Researcher: The target is a bacterial DUF3037 domain-containing protein: MTQRAAASRSISYDFAVLRIVPHVYVGAFVPVGVIVHARTEEFIAMRAVEDAAALRERVSGIDHELLGRYLRACRAVAEGEPSAGPVALAPPSERFHWLTAPRSDVIQSSPIHAGLCDDPRKALDELYDRFVAIG

The starting binder is a nanobody, numbered sequentially like the target: QVQLVESGGGLVQPGGSLRLSCAASGFTLSIYWMYWVRQAPGKGPEWLSHMEPRSGDTKYTDSVKGRFTISRDNAKNTLYLQMNSLKPDDTAVYYCVALNPPEPDLHYWGQGTQVTVSS

Modeller: All structures and outcomes here are computed, with nothing measured experimentally.

Researcher: The first trial makes L99->Q and P102->Y in the binder's CDR3 loop. L99 rests against target V87 and W98, and P102 against target D105. What happens?

Modeller: The pair ranks far better and becomes the parent sequence, the basis for further substitutions. Q99 keeps leucine's contacts and adds target P86. Y102 lies against target R103, and its backbone hydrogen-bonds to target Y70. The broader contact may help, but neither substitution can be credited alone.

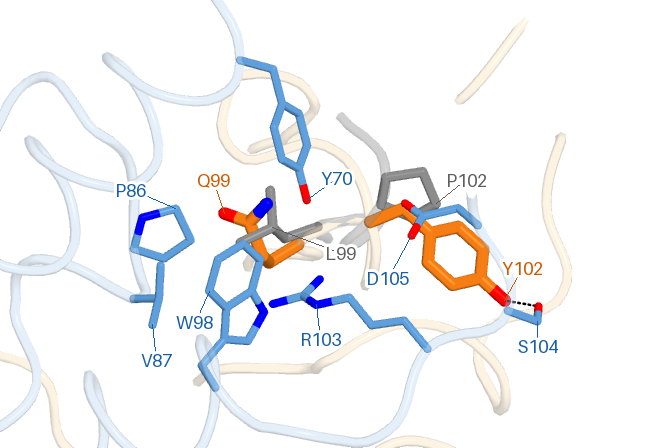
L99->Q and P102->Y, old side chains gray and new ones orange, with target residues including Y70, P86, W98 and R103 in blue. Only one of the repeated predictions is pictured each time, with dashes for its possible hydrogen bonds; the text follows the consensus of the predictions, so the two can differ.

Researcher: What about H50->E in CDR2 with Y102->R? H50 touches target E94, while Y102 meets target Y70 and R103.

Modeller: Binding is predicted to weaken greatly, and no reliable pose emerges. Charge repulsion is plausible at both sites, with glutamate near target E94 and arginine near target R103.

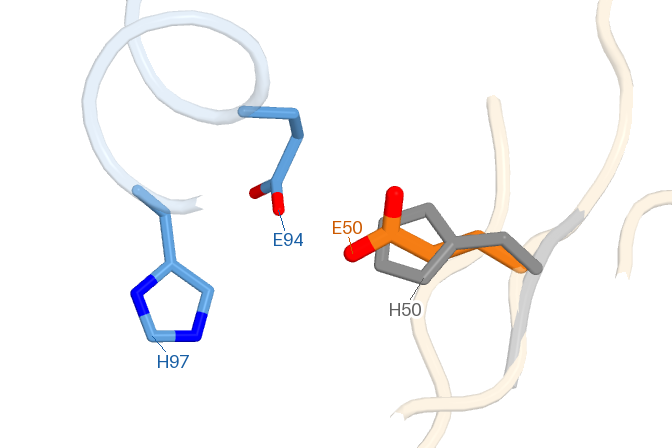
H50->E, overlaid on the parent sequence's pose, beside target E94 and H97.

Researcher: Binder E52, in CDR2, hydrogen-bonds to target H97. How does E52->I fare with Y102->F, beside target Y70 and R103?

Modeller: It ranks far worse, without a dependable bound structure. Isoleucine cannot make glutamate's side-chain hydrogen bond, which may matter, though tyrosine's hydroxyl disappears too.

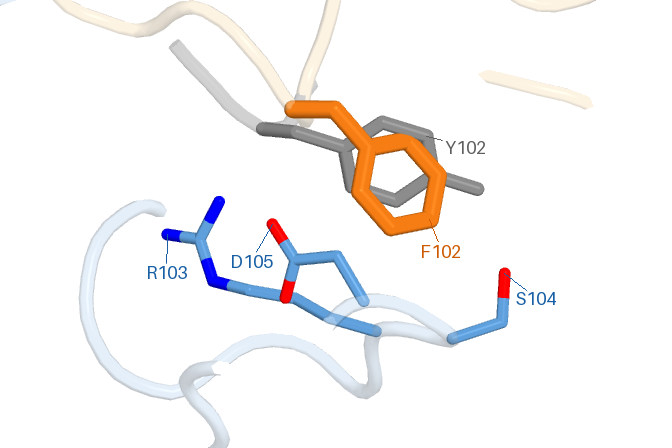
Y102->F, overlaid on the parent sequence's pose, near target R103, S104 and D105.

Researcher: And E52->K, facing target H97, with P104->Q in CDR3? P104 sits among target Y70, A73, C74 and W98.

Modeller: Together they are predicted to be very damaging, leaving the binder's placement uncertain. Either the charge reversal or a polar amide in a largely nonpolar pocket could be responsible.

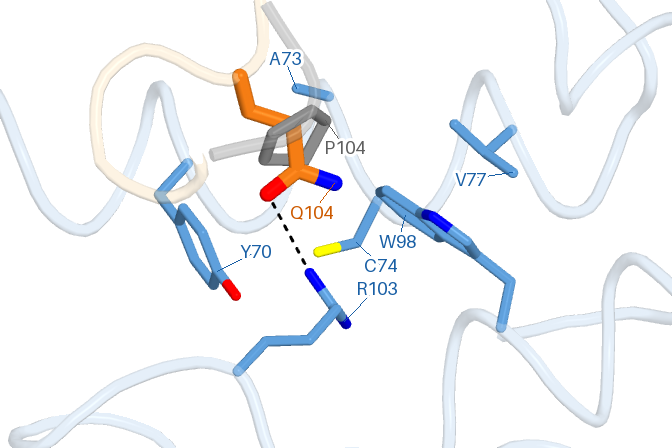
P104->Q among target Y70, A73, C74 and W98.

Researcher: P101->Y and P104->E replace two CDR3 prolines. The first makes a backbone hydrogen bond to target R103, and the second fills that pocket. What follows?

Modeller: The variant ranks far worse and has no trustworthy pose. Proline restricts the backbone, so these substitutions may loosen the loop, besides bringing charge into the pocket.

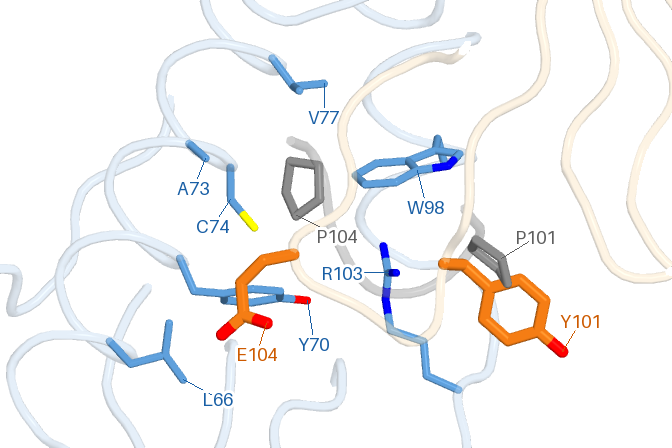
P101->Y and P104->E, overlaid on the parent sequence's pose, near target Y70, W98 and R103.

Researcher: In CDR1, binder W33 lies against target H97 and W98. What if W33->I accompanies P104->K in the pocket?

Modeller: That is predicted to impair binding severely, and the new contacts cannot be assigned. Losing a broad aromatic face or burying lysine's charge could each be costly.

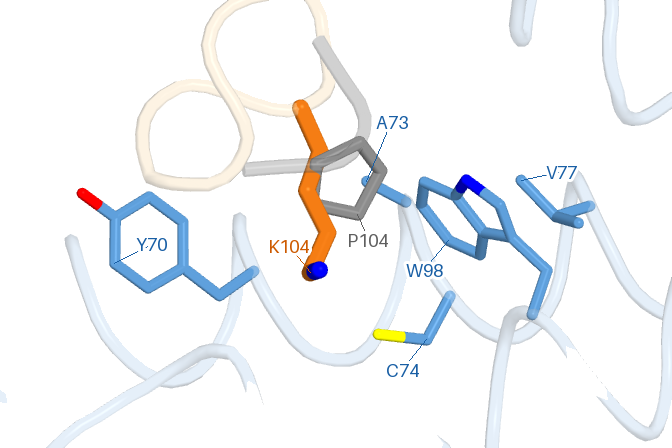
P104->K beside target Y70, A73, C74 and W98.

Researcher: How about W33->T with the reversion Q99->L? W33 covers target H97 and W98, and Q99 touches target P86, V87 and W98.

Modeller: This ranks far worse, with no convincing pose. Leucine is compatible with the starting interface, which casts suspicion on the loss of tryptophan, but the trial does not separate them.

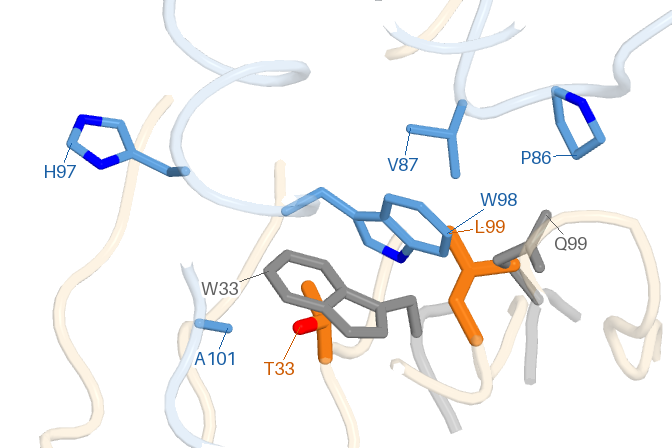
W33->T and Q99->L near target P86, V87, H97 and W98.

Researcher: What does P104->E do alone, replacing the proline against target Y70, A73, C74 and W98?

Modeller: It is predicted to weaken binding sharply, and no clear bound arrangement remains. One substitution here is therefore enough, probably because a flexible, charged side chain poorly replaces a compact nonpolar ring.

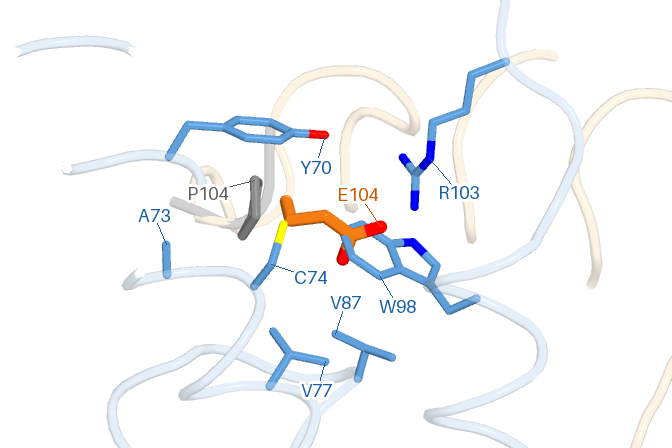
P104->E, overlaid on the parent sequence's pose, among target Y70, A73, C74 and W98.

Researcher: And Y102->F with E103->A in CDR3? Y102 contacts target Y70 and R103, whereas E103 only grazes that Y70.

Modeller: The combination ranks far worse. F102 lies against target S104 instead, and A103 has no lasting contact. Yet binder W47 gains contact with target E94, and binder D105 forms a salt bridge to target R69. The contacts do not readily explain the drop.

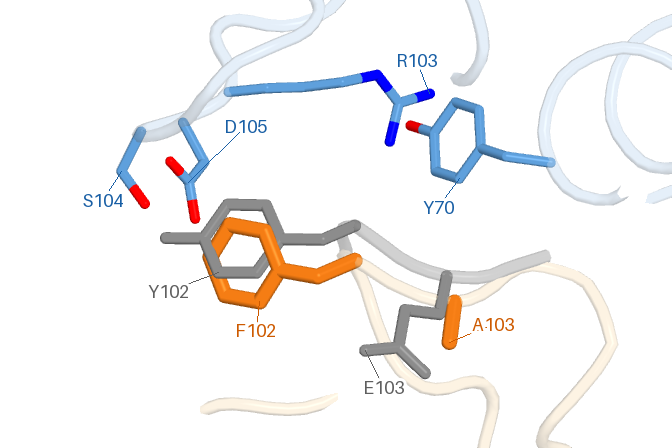
Y102->F and E103->A near target Y70, R103, S104 and D105.

Researcher: P104->N puts a small, neutral residue where proline meets the target's Y70 and W98 pocket. How does that compare?

Modeller: It is predicted to be highly damaging, with no credible pose. Charge alone thus cannot explain this position's sensitivity, and proline's shape or rigidity probably matters.

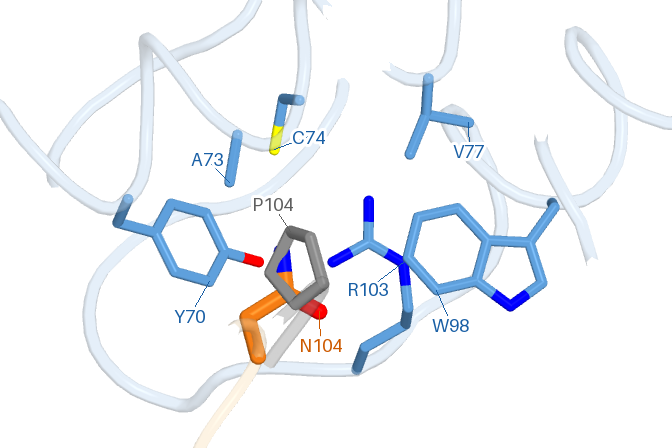
P104->N among target Y70, A73, C74 and W98.

Researcher: Binder N100, in CDR3, only brushes target W98. What comes of N100->S?

Modeller: Predicted binding strengthens greatly, making this the parent sequence. S100 also hardly touches target W98, but other contacts shift. Binder E103 settles against target Y70, binder D105 forms a salt bridge with target R69, and binder H107 hydrogen-bonds to the backbone of target S83. Binder Y102 loses its bond to target Y70 and its packing against target R103. The smaller serine may act indirectly, letting the loop seat differently.

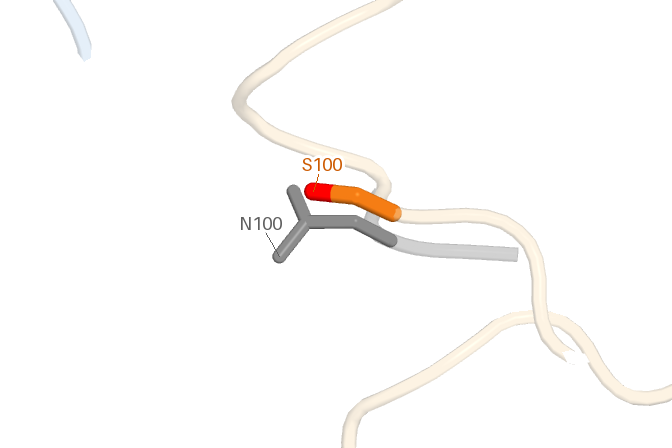
N100->S, with no target residue near enough to draw.

Researcher: With binder E103 now against target Y70, what does E103->I do?

Modeller: It is predicted to be tolerated, ranking about the same, and is not carried forward. I103 still touches target Y70, while contact with target A73 passes from binder P104 to binder D105. The charge at binder position 103 seems dispensable.

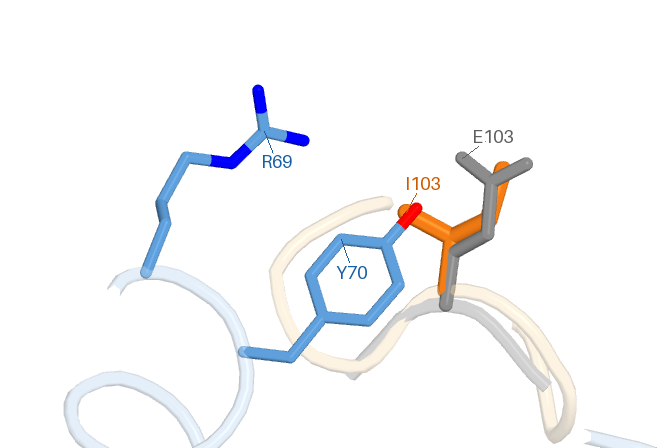
E103->I beside target R69 and Y70.

Researcher: And D57->N, at a CDR2 position with no persistent target contact?

Modeller: That ranks worse. N57 makes no lasting contact either, but binder E103 loses its packing against target Y70, and binder H107 its bond to target S83. The effect looks indirect, and local contacts offer no explanation.

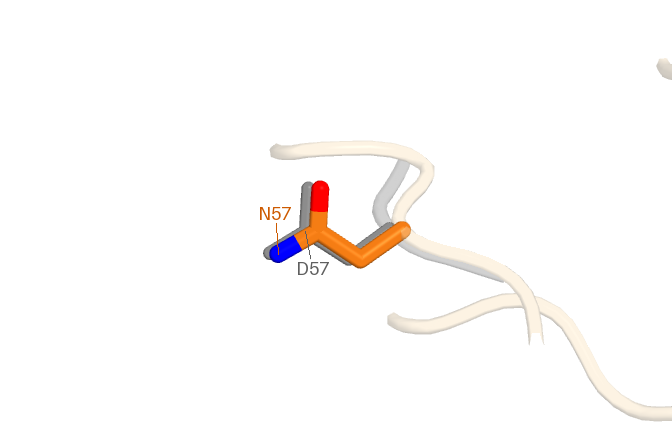
D57->N, with no target residue close enough to show.

Researcher: What about Y35->I in CDR1 with K59->D in CDR2? Y35 rests on target P86 and V87, and K59 forms a salt bridge with target E94.

Modeller: They are predicted to impair binding greatly. I35 keeps both neighbours, but D59 puts negative charge beside target E94. Binder H107 loses its bond to target S83, although binder Q99 gains bonds to the target backbone at A84 and V87. Turning attraction into repulsion is a likely cause, though the smaller I35 may contribute.

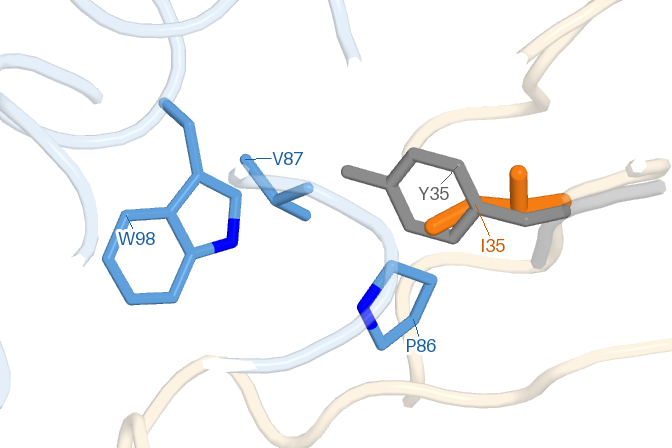
Y35->I near target P86, V87 and W98.

Researcher: P104->G removes the ring that touches target Y70, A73, C74 and W98. What is the result?

Modeller: It ranks far worse, and the binder cannot be placed reliably. Glycine adds neither bulk nor charge, so lost packing or extra flexibility is the likely cost.

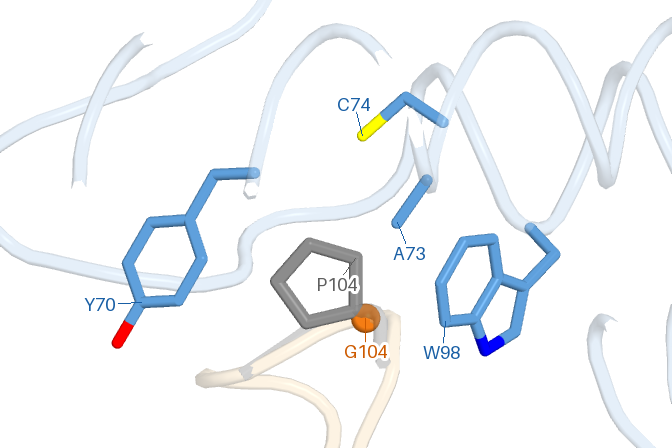
P104->G beside target Y70, A73, C74 and W98.

Researcher: How do Y102->S and H107->F fare in CDR3? Y102 now only skims target Y70 and R103 through D105. H107 lies on target G85 and P86 and bonds to the target backbone at S83.

Modeller: Binding is predicted to weaken substantially. S102 just brushes target L66, while F107 covers target A84, G85 and P86 without the hydrogen bond. Binder H50 also loses contact with target E94. Phenylalanine's lack of a polar group may matter, but so may removing the tyrosine.

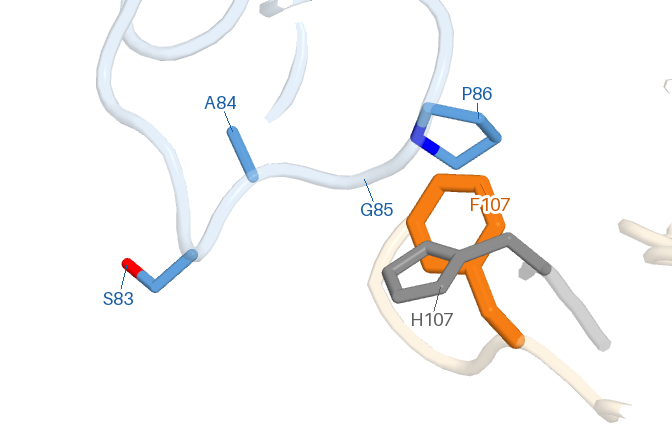
H107->F along target S83, A84, G85 and P86.

Researcher: What about P101->N with E103->I? P101 bonds through its backbone to target R103, and E103 leans on target Y70.

Modeller: The pair is predicted to improve binding and becomes the parent sequence. N101 keeps that bond, touches target W98 and R103, and adds a hydrogen bond to the backbone of target P102. I103 stays against target Y70. Binder Q99 gains contact with target G85 and bonds to the target backbone at A84 and V87. Since E103->I alone changes little, asparagine probably drives the gain, perhaps helped by isoleucine.

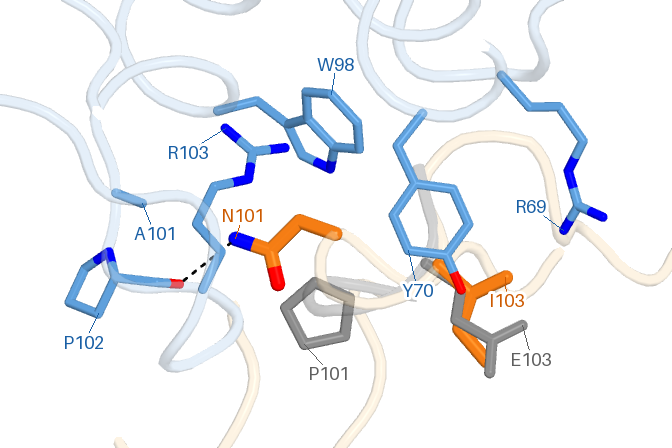
P101->N and E103->I near target Y70, W98, P102 and R103.

Researcher: And Q99->F with P104->M? Q99 has those backbone bonds and touches target G85, P86, V87 and W98, while P104 occupies the pocket by target Y70.

Modeller: This ranks far worse. F99 keeps the packing but loses the bonds, and M104 leaves the pocket, only grazing target L66. Binder N101 and Y102 find new hydrogen bonds, but the salt bridge to target R69 disappears. The larger side chains may displace the loop, though neither is isolated here.

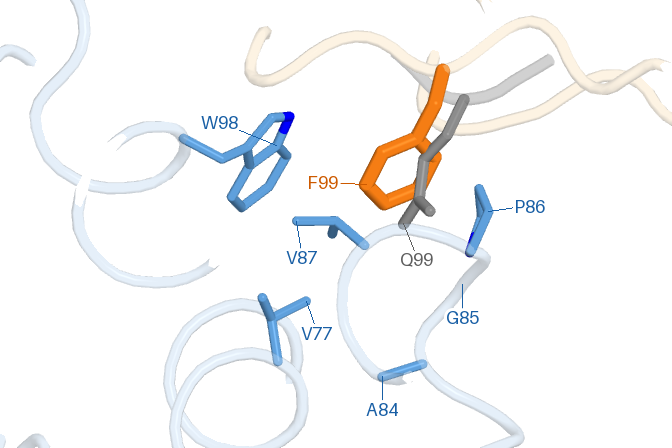
Q99->F among target A84, G85, P86, V87 and W98.

Researcher: Which design ranks best overall?

Modeller: The one carrying L99->Q, N100->S, P101->N, P102->Y and E103->I, which ranks far better than the start and has a confidently predicted interface: QVQLVESGGGLVQPGGSLRLSCAASGFTLSIYWMYWVRQAPGKGPEWLSHMEPRSGDTKYTDSVKGRFTISRDNAKNTLYLQMNSLKPDDTAVYYCVAQSNYIPDLHYWGQGTQVTVSS

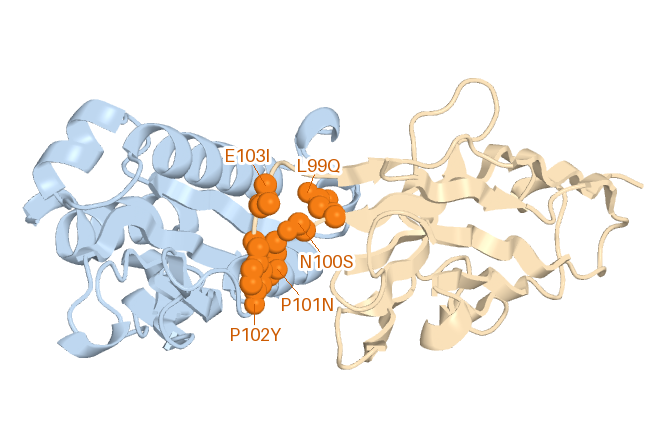
The whole final complex, target pale blue and binder pale orange, with side chains that differ from the start as orange spheres.

Researcher: What does this target want from a binder?

Modeller: The predictions favor a compact proline at binder position 104, against target Y70, A73, C74 and W98. Around it, they favor side chains that hydrogen-bond to the target's backbone, as binder Q99, N101 and H107 do, and a small serine at 100. Binder position 103 accepts glutamate or isoleucine.

Aromatic and nonpolar residues supply broad packing: binder W33 on target H97 and W98, binder Y35 and V97 on target P86, and binder framework residues V37, P45 and W47 around target L89. Binder K59 and D105 complement the charges of target E94 and R69, while binder E52 hydrogen-bonds to target H97.

The predictions argue most clearly against replacing binder P104, and also disfavor D57->N. Acidic residues facing target E94, smaller replacements for binder W33 or Y102, and nonpolar replacements for the hydrogen-bonding side chains all look unfavorable, though that evidence comes from paired substitutions.